Substitutions in a nanobody directed at monooxygenase YdhR

The target is the monooxygenase YdhR from Pseudomonadota.

Target sequence: MTFALLQVDFPFSGPWGQGLEGISHDLAADIASEPGLRWKIWTECQDQRVAGGLYLFESHAFAEKYLLKHSKRLADFGVQDLRAIIFDVNDALTAMTRGPI

Starting nanobody, numbered sequentially along the chain: QVQLQESGGGLVQAGGSLRLSCTTSGRTSSIRVMSWFRQAPGEEREFVGAIFKRSDATEYADSVKGRFTISRDNAKNTFYLQMNSLKTEDTAVYYCAAARGYTWKKPSDADYWGQGTQVTVSS

Folding the sequences together gives this model.
């Protein structure tokens, strides 16, 4: 199994914390059903006005399909300048450091 | 280190079809996204569509959605743009482009370009 880690971030004006939870509940439920997704860590940095996520996918193909869908969805909400990288996962080193794979 | 060559352009009547090809060579393993752009006289290059190499997922500009299809043939190292229901406003030089990252919608996102092939749609 060749896991892929998708790293996404984008400029974001808020809301933050509980405010983000409130507007994102339905989105989070949808993401939880994403094909090939093992988990997502939702990330936010209010001071730098950046939001994003780290996603573990079962394959690079699943990550690419999600990235295309999610980038369109975020554009519909006015998000621009999205950055993304899809990484290979080093299984042995990740396991040594108890990464959730 | 990656070379791209377009072919298949030409003159076609409105409502017709044309298939463009983009042959890739060189160190292509680093490529993540292949894209088509077009440029009409006096205008900037505009995004037409893209294909992600690991999934074959595709995206199209709204102006061509439903009429244009991108596909690939790995045995020939070739990507295609099938253009159906052509309109006079589709007249442009069409460019194949490749990116090593997951950025694909702007000309500045491309790392490699072909030389372009002219498509002319007559009324």
């Amino acid at each position: 199994m060749t896991f892929a880690l998708l790293q996404v971030d984008f400029p974001f004006s808020g809301p933050w914390g509980q405010g983000l939870e409130g507007i994102s509940h339905d989105l989070a439920a949808d993401i939880a059903s994403e094909p090939g997704l093992r988990w997502k860590i939702w990330t936010e940095c209010q001071d730098q006005r950046v939001a994003g996520g780290l996603y573990l996918f079962e394959s690079h193909a699943f990550a690419e399909k999600y990235l295309l869908k999610h980038s369109k969805r975020l554009a519909d909400f006015g998000v621009q300048d999205l950055r993304a990288i899809i990484f290979d996962v080093n299984d042995a080193l990740t396991a040594m450091t108890r990464g959730p794979i | 280190q990656v070379q791209l060559q377009e072919s298949g352009g030409g003159l076609v009547q409105a409502g017709g079809s044309l298939r463009l090809s983009c042959t890739t060579s060189g160190r292509t393993s680093s490529i993540r996204v292949m894209s088509w752009f077009r440029q009409a006289p006096g205008e900037e290059r505009e995004f037409v569509g893209a294909i992600f190499k690991r999934s074959d997922a595709t995206e199209y500009a709204d102006s061509v959605k439903g009429r244009f299809t991108i596909s690939r043939d790995n045995a020939k190292n070739t990507f295609y743009l099938q253009m159906n229901s052509l309109k006079t406003e589709d007249t442009a030089v069409y460019y194949c482009a490749a990116a090593r990252g997951y950025t694909w919608k702007k000309p500045s996102d491309a790392d490699y370009w072909g030389q372009g092939t002219q498509v002319t749609v007559s009324s």

Every structure and every effect on binding described here is computed rather than measured.

The first trial combines Arg54Asn, Ser55Tyr and Glu59Tyr in the binder's CDR2, and the variant is predicted to bind worse than the starting design. Originally, Arg54 hydrogen-bonds to target His60, Ser55 hydrogen-bonds to target Glu64, and Glu59 rests against target Leu68 and Lys72, all on a helical surface. The variant cannot be placed reliably, so its contacts are unknown. The starting design remains the current lead.

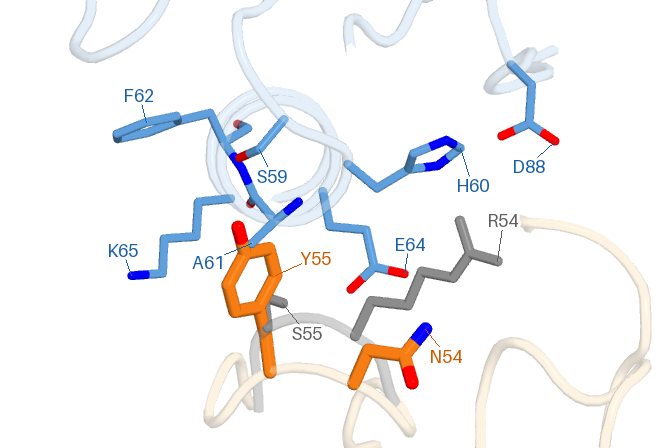
Ser55Tyr and Arg54Asn laid onto the starting pose near target His60, Ala61, Glu64 and Lys65, with old side chains gray, new ones orange and target residues blue. Only one of the repeated predictions is pictured each time, with dashes for its possible hydrogen bonds; only those that persist from model to model count as bonds in the text.

Versus the current lead, the Phe52Leu variant is predicted to be the stronger binder. Both side chains at this CDR2 position lie against target Glu64 and Leu68. The branched leucine may fit the helix more comfortably than a flat ring, although the unchanged contacts do not explain the gain. Leu52 is carried forward.

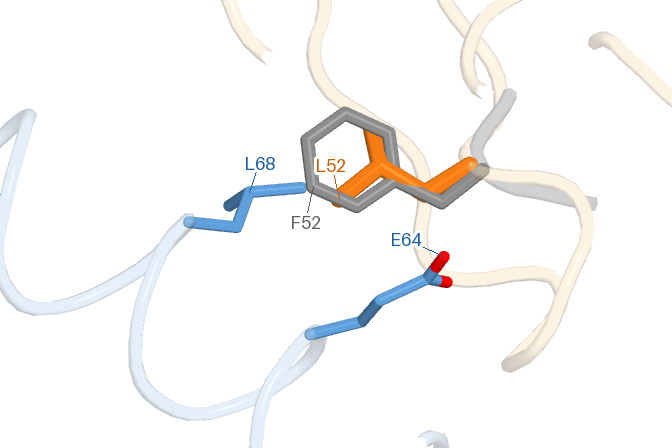
Phe52Leu beside target Glu64 and Leu68.

With Arg54Tyr and Glu59Asp in place, the binder is expected to outbind the current lead by a wide margin. Tyr54 gives up arginine's hydrogen bond to target His60 but spreads across His60, Ala61 and Glu64. Asp59 meets target Leu68 and forms a salt bridge with Lys72. Nearby, the binder's Lys53 gains a backbone hydrogen bond to target Glu64, while binder Leu52 and Ser55 lose some packing. Either the ring's broader coverage or the charge pair could account for the gain, and both substitutions are kept.

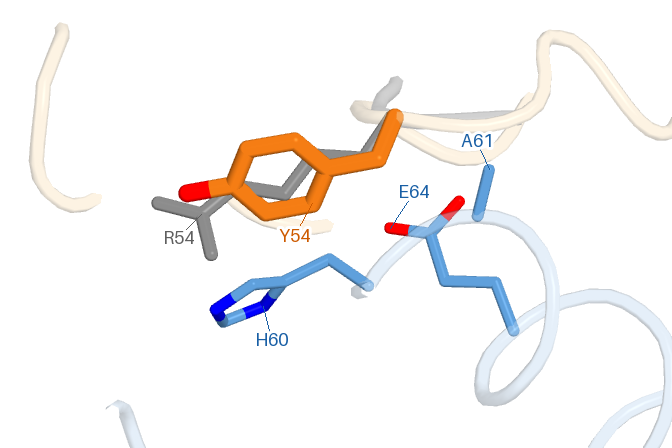
Arg54Tyr beside target His60, Ala61 and Glu64.

Grafting Lys53Leu and Tyr54Arg onto the current lead loosens its predicted grip on the target. Leu53 lacks the backbone hydrogen bond to target Glu64, and Arg54 recovers the bond to target His60 but leaves Ala61. A new salt bridge between binder Lys106 and target Asp81 apparently fails to compensate, and the pair is set aside.

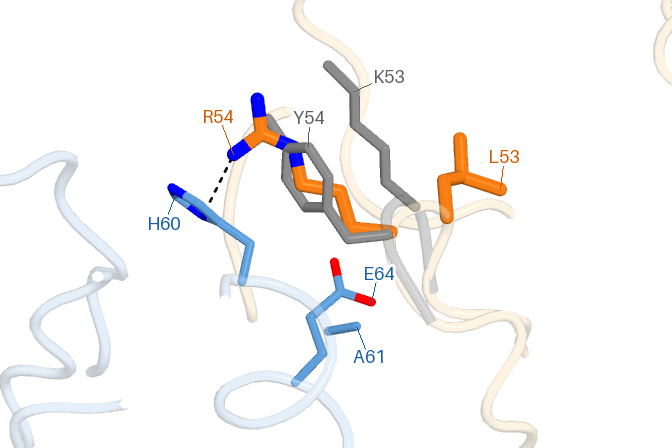
Tyr54Arg and Lys53Leu near target His60, Ala61 and Glu64.

Pairing Lys53Leu with Lys105Arg in CDR3 is roughly neutral for computed binding. Position 53 again loses its backbone bond to target Glu64, and binder Tyr54 slips off target Ala61, which suggests that neither contact is essential. Neither lysine nor arginine at 105 engages the target consistently here. The current lead stands.

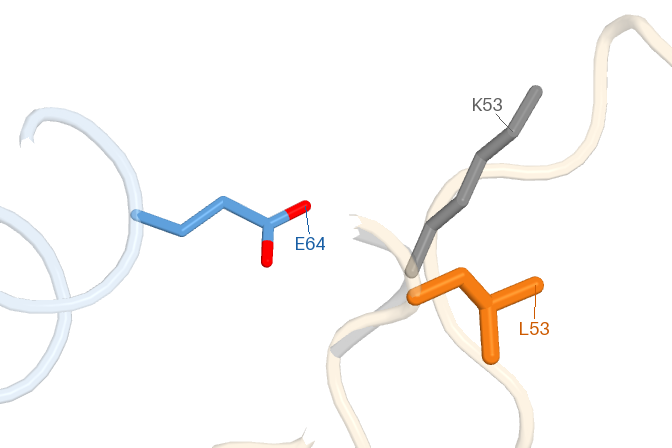
Lys53Leu beside target Glu64.

The variant carrying Arg32Glu in CDR1 and Ser55Asp is predicted to bind far worse. In the current lead, Arg32 only grazes target Glu64, while Ser55 hydrogen-bonds to it through both backbone and side chain. No dependable pose emerges for the variant, which is dropped. Both substitutions bring negative charge near the target's carboxylate, so repulsion is plausible, though their effects cannot be separated.

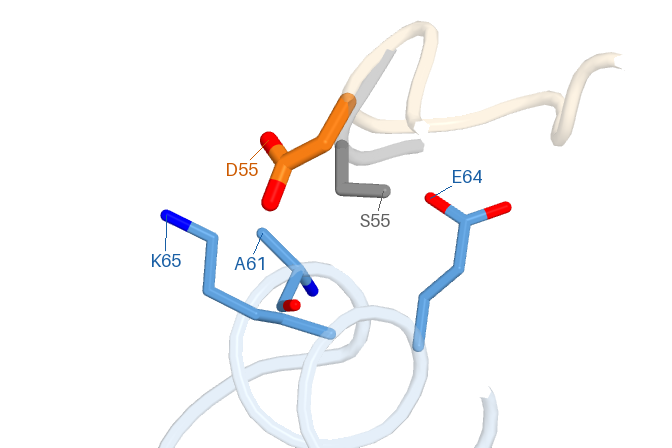
Ser55Asp near target Ala61, Glu64 and Lys65.

The next trial takes Tyr54Arg alone, and against the current lead it is modelled as much the weaker binder. Arginine hydrogen-bonds to target His60 but no longer covers Ala61, and binder Lys53 loses its backbone bond to target Glu64. Those same contacts were lost harmlessly in the fifth trial, so the likelier explanation is that a rigid ring fits this surface better than a flexible, charged chain. Tyr54 stays.

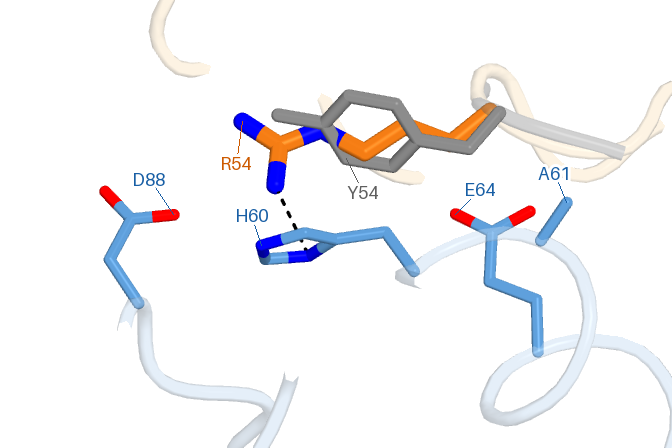
Tyr54Arg near target His60, Ala61, Glu64 and Asp88.

With only Lys53Leu in place, the binder is expected to match the current lead. The backbone bond to target Glu64 again disappears, as does the contact between binder Tyr54 and target Ala61. The lysine's positive charge seems to contribute little, but leucine offers no advantage and is not adopted.

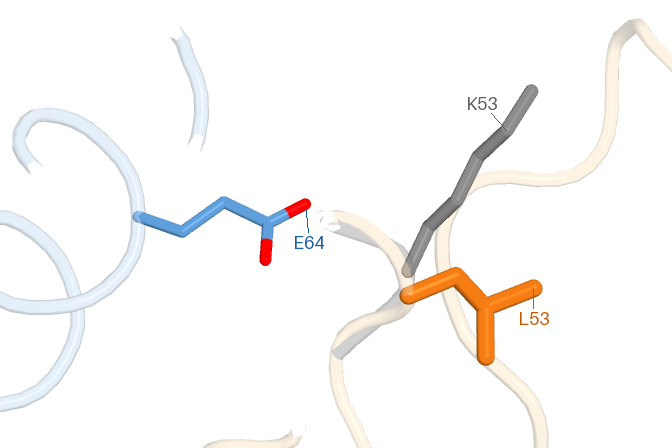
Lys53Leu with target Glu64.

Adding Thr58Met, Asp59Glu and Lys105Arg to the current lead improves its predicted grip. Arg105 now hydrogen-bonds to target Ser71 and the backbone of target Leu68, a role suited to arginine's long reach and multiple donors, and binder Leu52 regains its contact with Leu68. Met58, like the threonine before it, only brushes that target leucine, while Glu59 gives up the salt bridge to target Lys72. The arginine's bonds are an attractive explanation, but they did not form in the fifth trial, so the credit belongs to the combination. All three substitutions are carried forward.

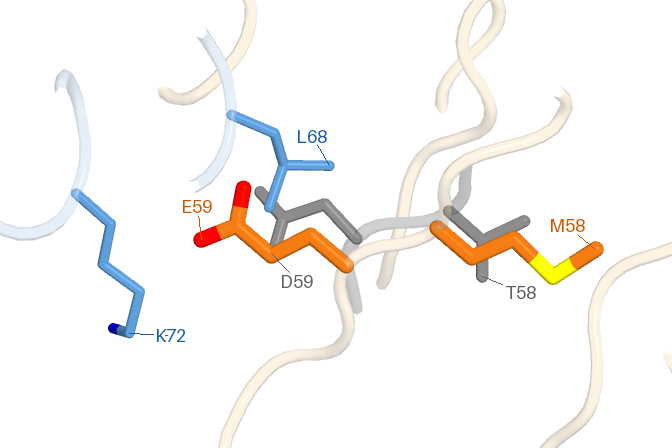
Asp59Glu and Thr58Met near target Leu68 and Lys72.

The Tyr54Lys substitution hurts predicted binding and is not kept. Lysine still lies along target His60 and Glu64 and retains the backbone bond to Glu64, but it misses Ala61, and the binder's neighbouring Lys53 loses its own backbone bond. As with arginine, a slender cation appears to be a poor replacement for the aromatic face.

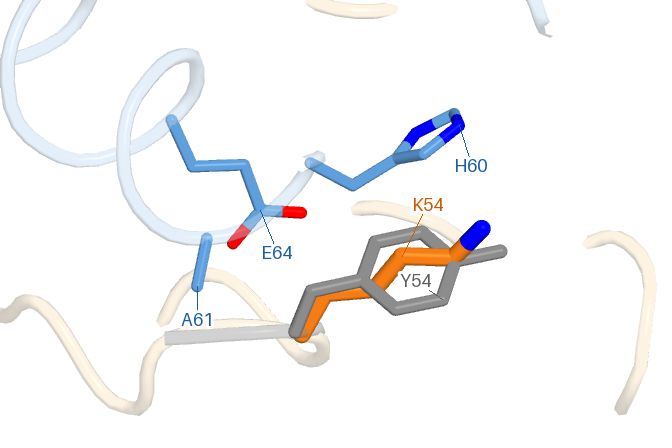
Tyr54Lys beside target His60, Ala61 and Glu64.

The variant with Leu52Arg and Trp104Met is computed to bind far worse. In the current lead, Leu52 from CDR2 and Trp104 from CDR3 converge on target Leu68. The variant has no trustworthy placement, but adding a charge to this hydrophobic cluster while removing its large ring could well disrupt it. Neither substitution is retained.

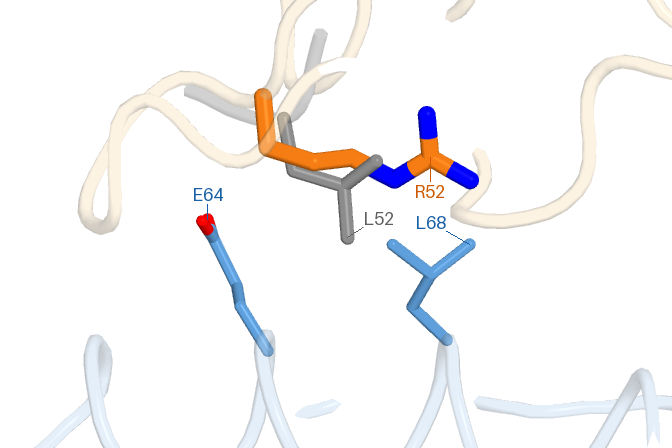
Leu52Arg near target Glu64 and Leu68.

Compared with the current lead, the Ser55Gly variant is predicted to be a far weaker binder. Glycine keeps the backbone hydrogen bond to target Glu64 but loses the hydroxyl's bond to it, along with the packing against target Ala61 and Lys65. The serine side chain thus appears important in its own right, and glycine may also make the loop more mobile. Ser55 stays.

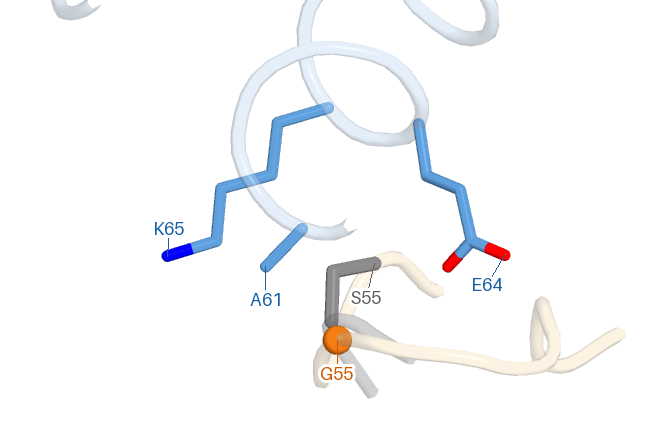
Ser55Gly beside target Ala61, Glu64 and Lys65.

With Lys53Val, Ala57Phe and Glu59Asp in place, the binder is expected to fall far short of the current lead. Beforehand, Lys53 bonds through its backbone to target Glu64, Ala57 skims target Lys65 and Leu68, and Glu59 lightly touches target Leu68 and Lys72. The new contacts cannot be assigned with confidence. Since an earlier lead carried Asp59, crowding by phenylalanine or distortion of the loop by valine seems more likely, though neither is tested alone. The set is discarded.

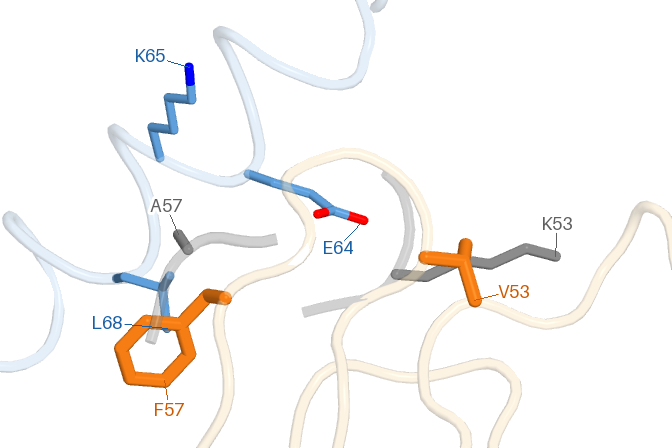
Ala57Phe and Lys53Val near target Glu64, Lys65 and Leu68.

Introducing Ser55Tyr greatly loosens the current lead's modelled grip. Serine nestles among target Ala61, Glu64 and Lys65, whereas the tyrosine variant finds no convincing position on the target. Tyrosine also has a hydroxyl, but carries it on a ring that is probably too large for this space. Serine is retained.

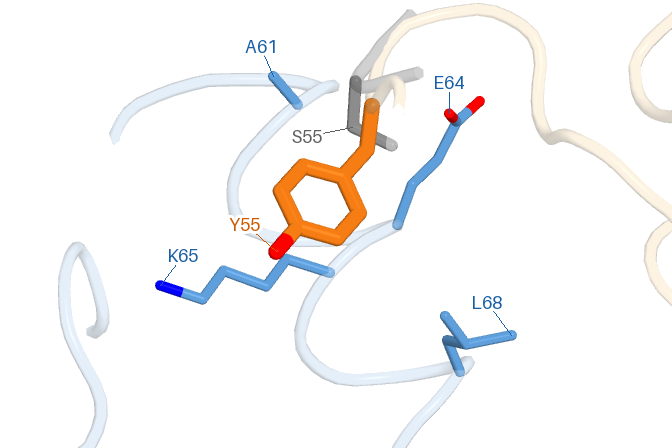
Ser55Tyr near target Ala61, Glu64, Lys65 and Leu68.

Together, Tyr102Gly and Thr103Ser in CDR3 severely hurt predicted binding. Tyr102 hydrogen-bonds to target Glu64 and lies against Glu64, Leu67 and Ile86, bridging helix and strand. In the variant, Gly102 makes a main-chain hydrogen bond with target Ala84, and Ser103 bonds to the backbone of target Leu82, which threonine scarcely reached. Binder Trp104 and Lys106 also pick up target Leu67 and Asp81, respectively. These additions seem unable to replace the ring and its hydroxyl, and the current lead is unchanged.

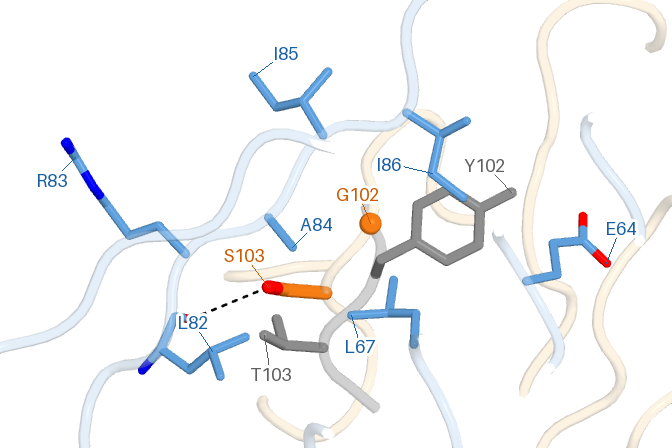
Tyr102Gly and Thr103Ser near target Glu64, Leu67, Leu82, Ala84 and Ile86.

The variant with Arg32Gly and Leu52Ala is predicted to bind far worse. It yields no reliable pose and is not adopted. Alanine is probably too short to reproduce leucine's packing on target Glu64 and Leu68. The binder's Arg32 has only marginal contact with Glu64, but its loss may also contribute.

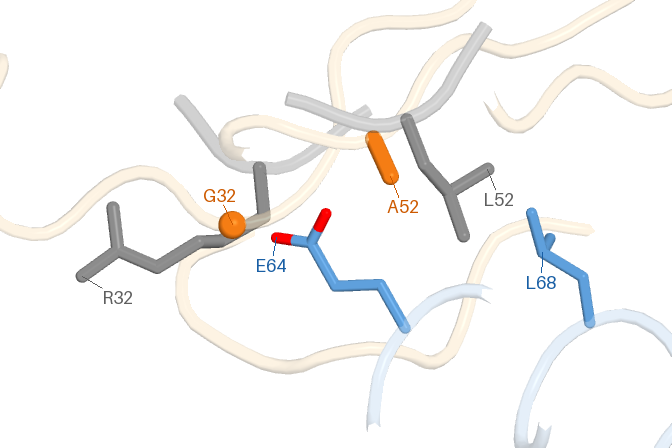
Leu52Ala and Arg32Gly near target Glu64 and Leu68.

The best design of the series comes from the ninth trial. It carries Phe52Leu, Arg54Tyr, Thr58Met and Lys105Arg, with position 59 back at its starting glutamate. Its interface is modelled with confidence, and it is predicted to bind far better than the starting nanobody.

Final sequence: QVQLQESGGGLVQAGGSLRLSCTTSGRTSSIRVMSWFRQAPGEEREFVGAILKYSDAMEYADSVKGRFTISRDNAKNTFYLQMNSLKTEDTAVYYCAAARGYTWRKPSDADYWGQGTQVTVSS

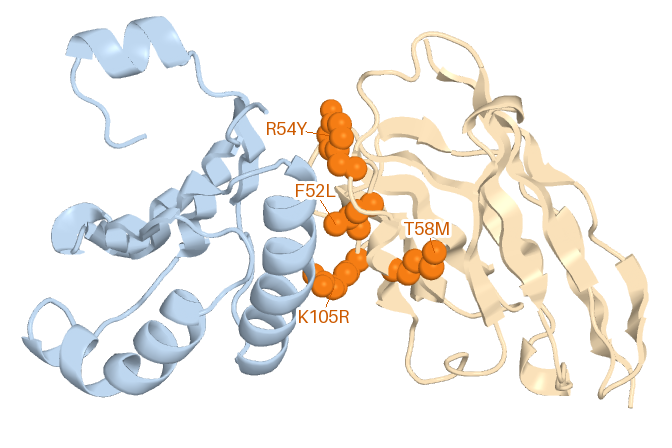
The final complex, with the target pale blue, the binder pale orange and the side chains that differ from the start as orange spheres.

The predictions favor a binder that surrounds target Glu64 with hydrogen bonds and covers target Leu68 with hydrophobic side chains. The bonds come from the backbone of binder residues 53 to 55 and the hydroxyls of Ser55 and Tyr102, and the cover comes from Leu52 and Trp104. The preferred binder has a medium aliphatic residue at 52, an aromatic ring at 54, a small hydroxyl-bearing residue at 55 and a tyrosine at 102. In the company of Met58 and Glu59, Arg105 extends the interface to target Ser71, while position 53 accepts lysine or leucine.

The predictions disfavor long cations at 54 and either glycine or a bulky ring at 55. Combined substitutions also caution, less specifically, against acidic residues near target Glu64, charge or truncation at 52, bulk at 57, and removal of the CDR3 rings at 102 and 104. On this surface, an extra hydrogen bond or salt bridge is not expected to repay the loss of a well-fitted aromatic side chain.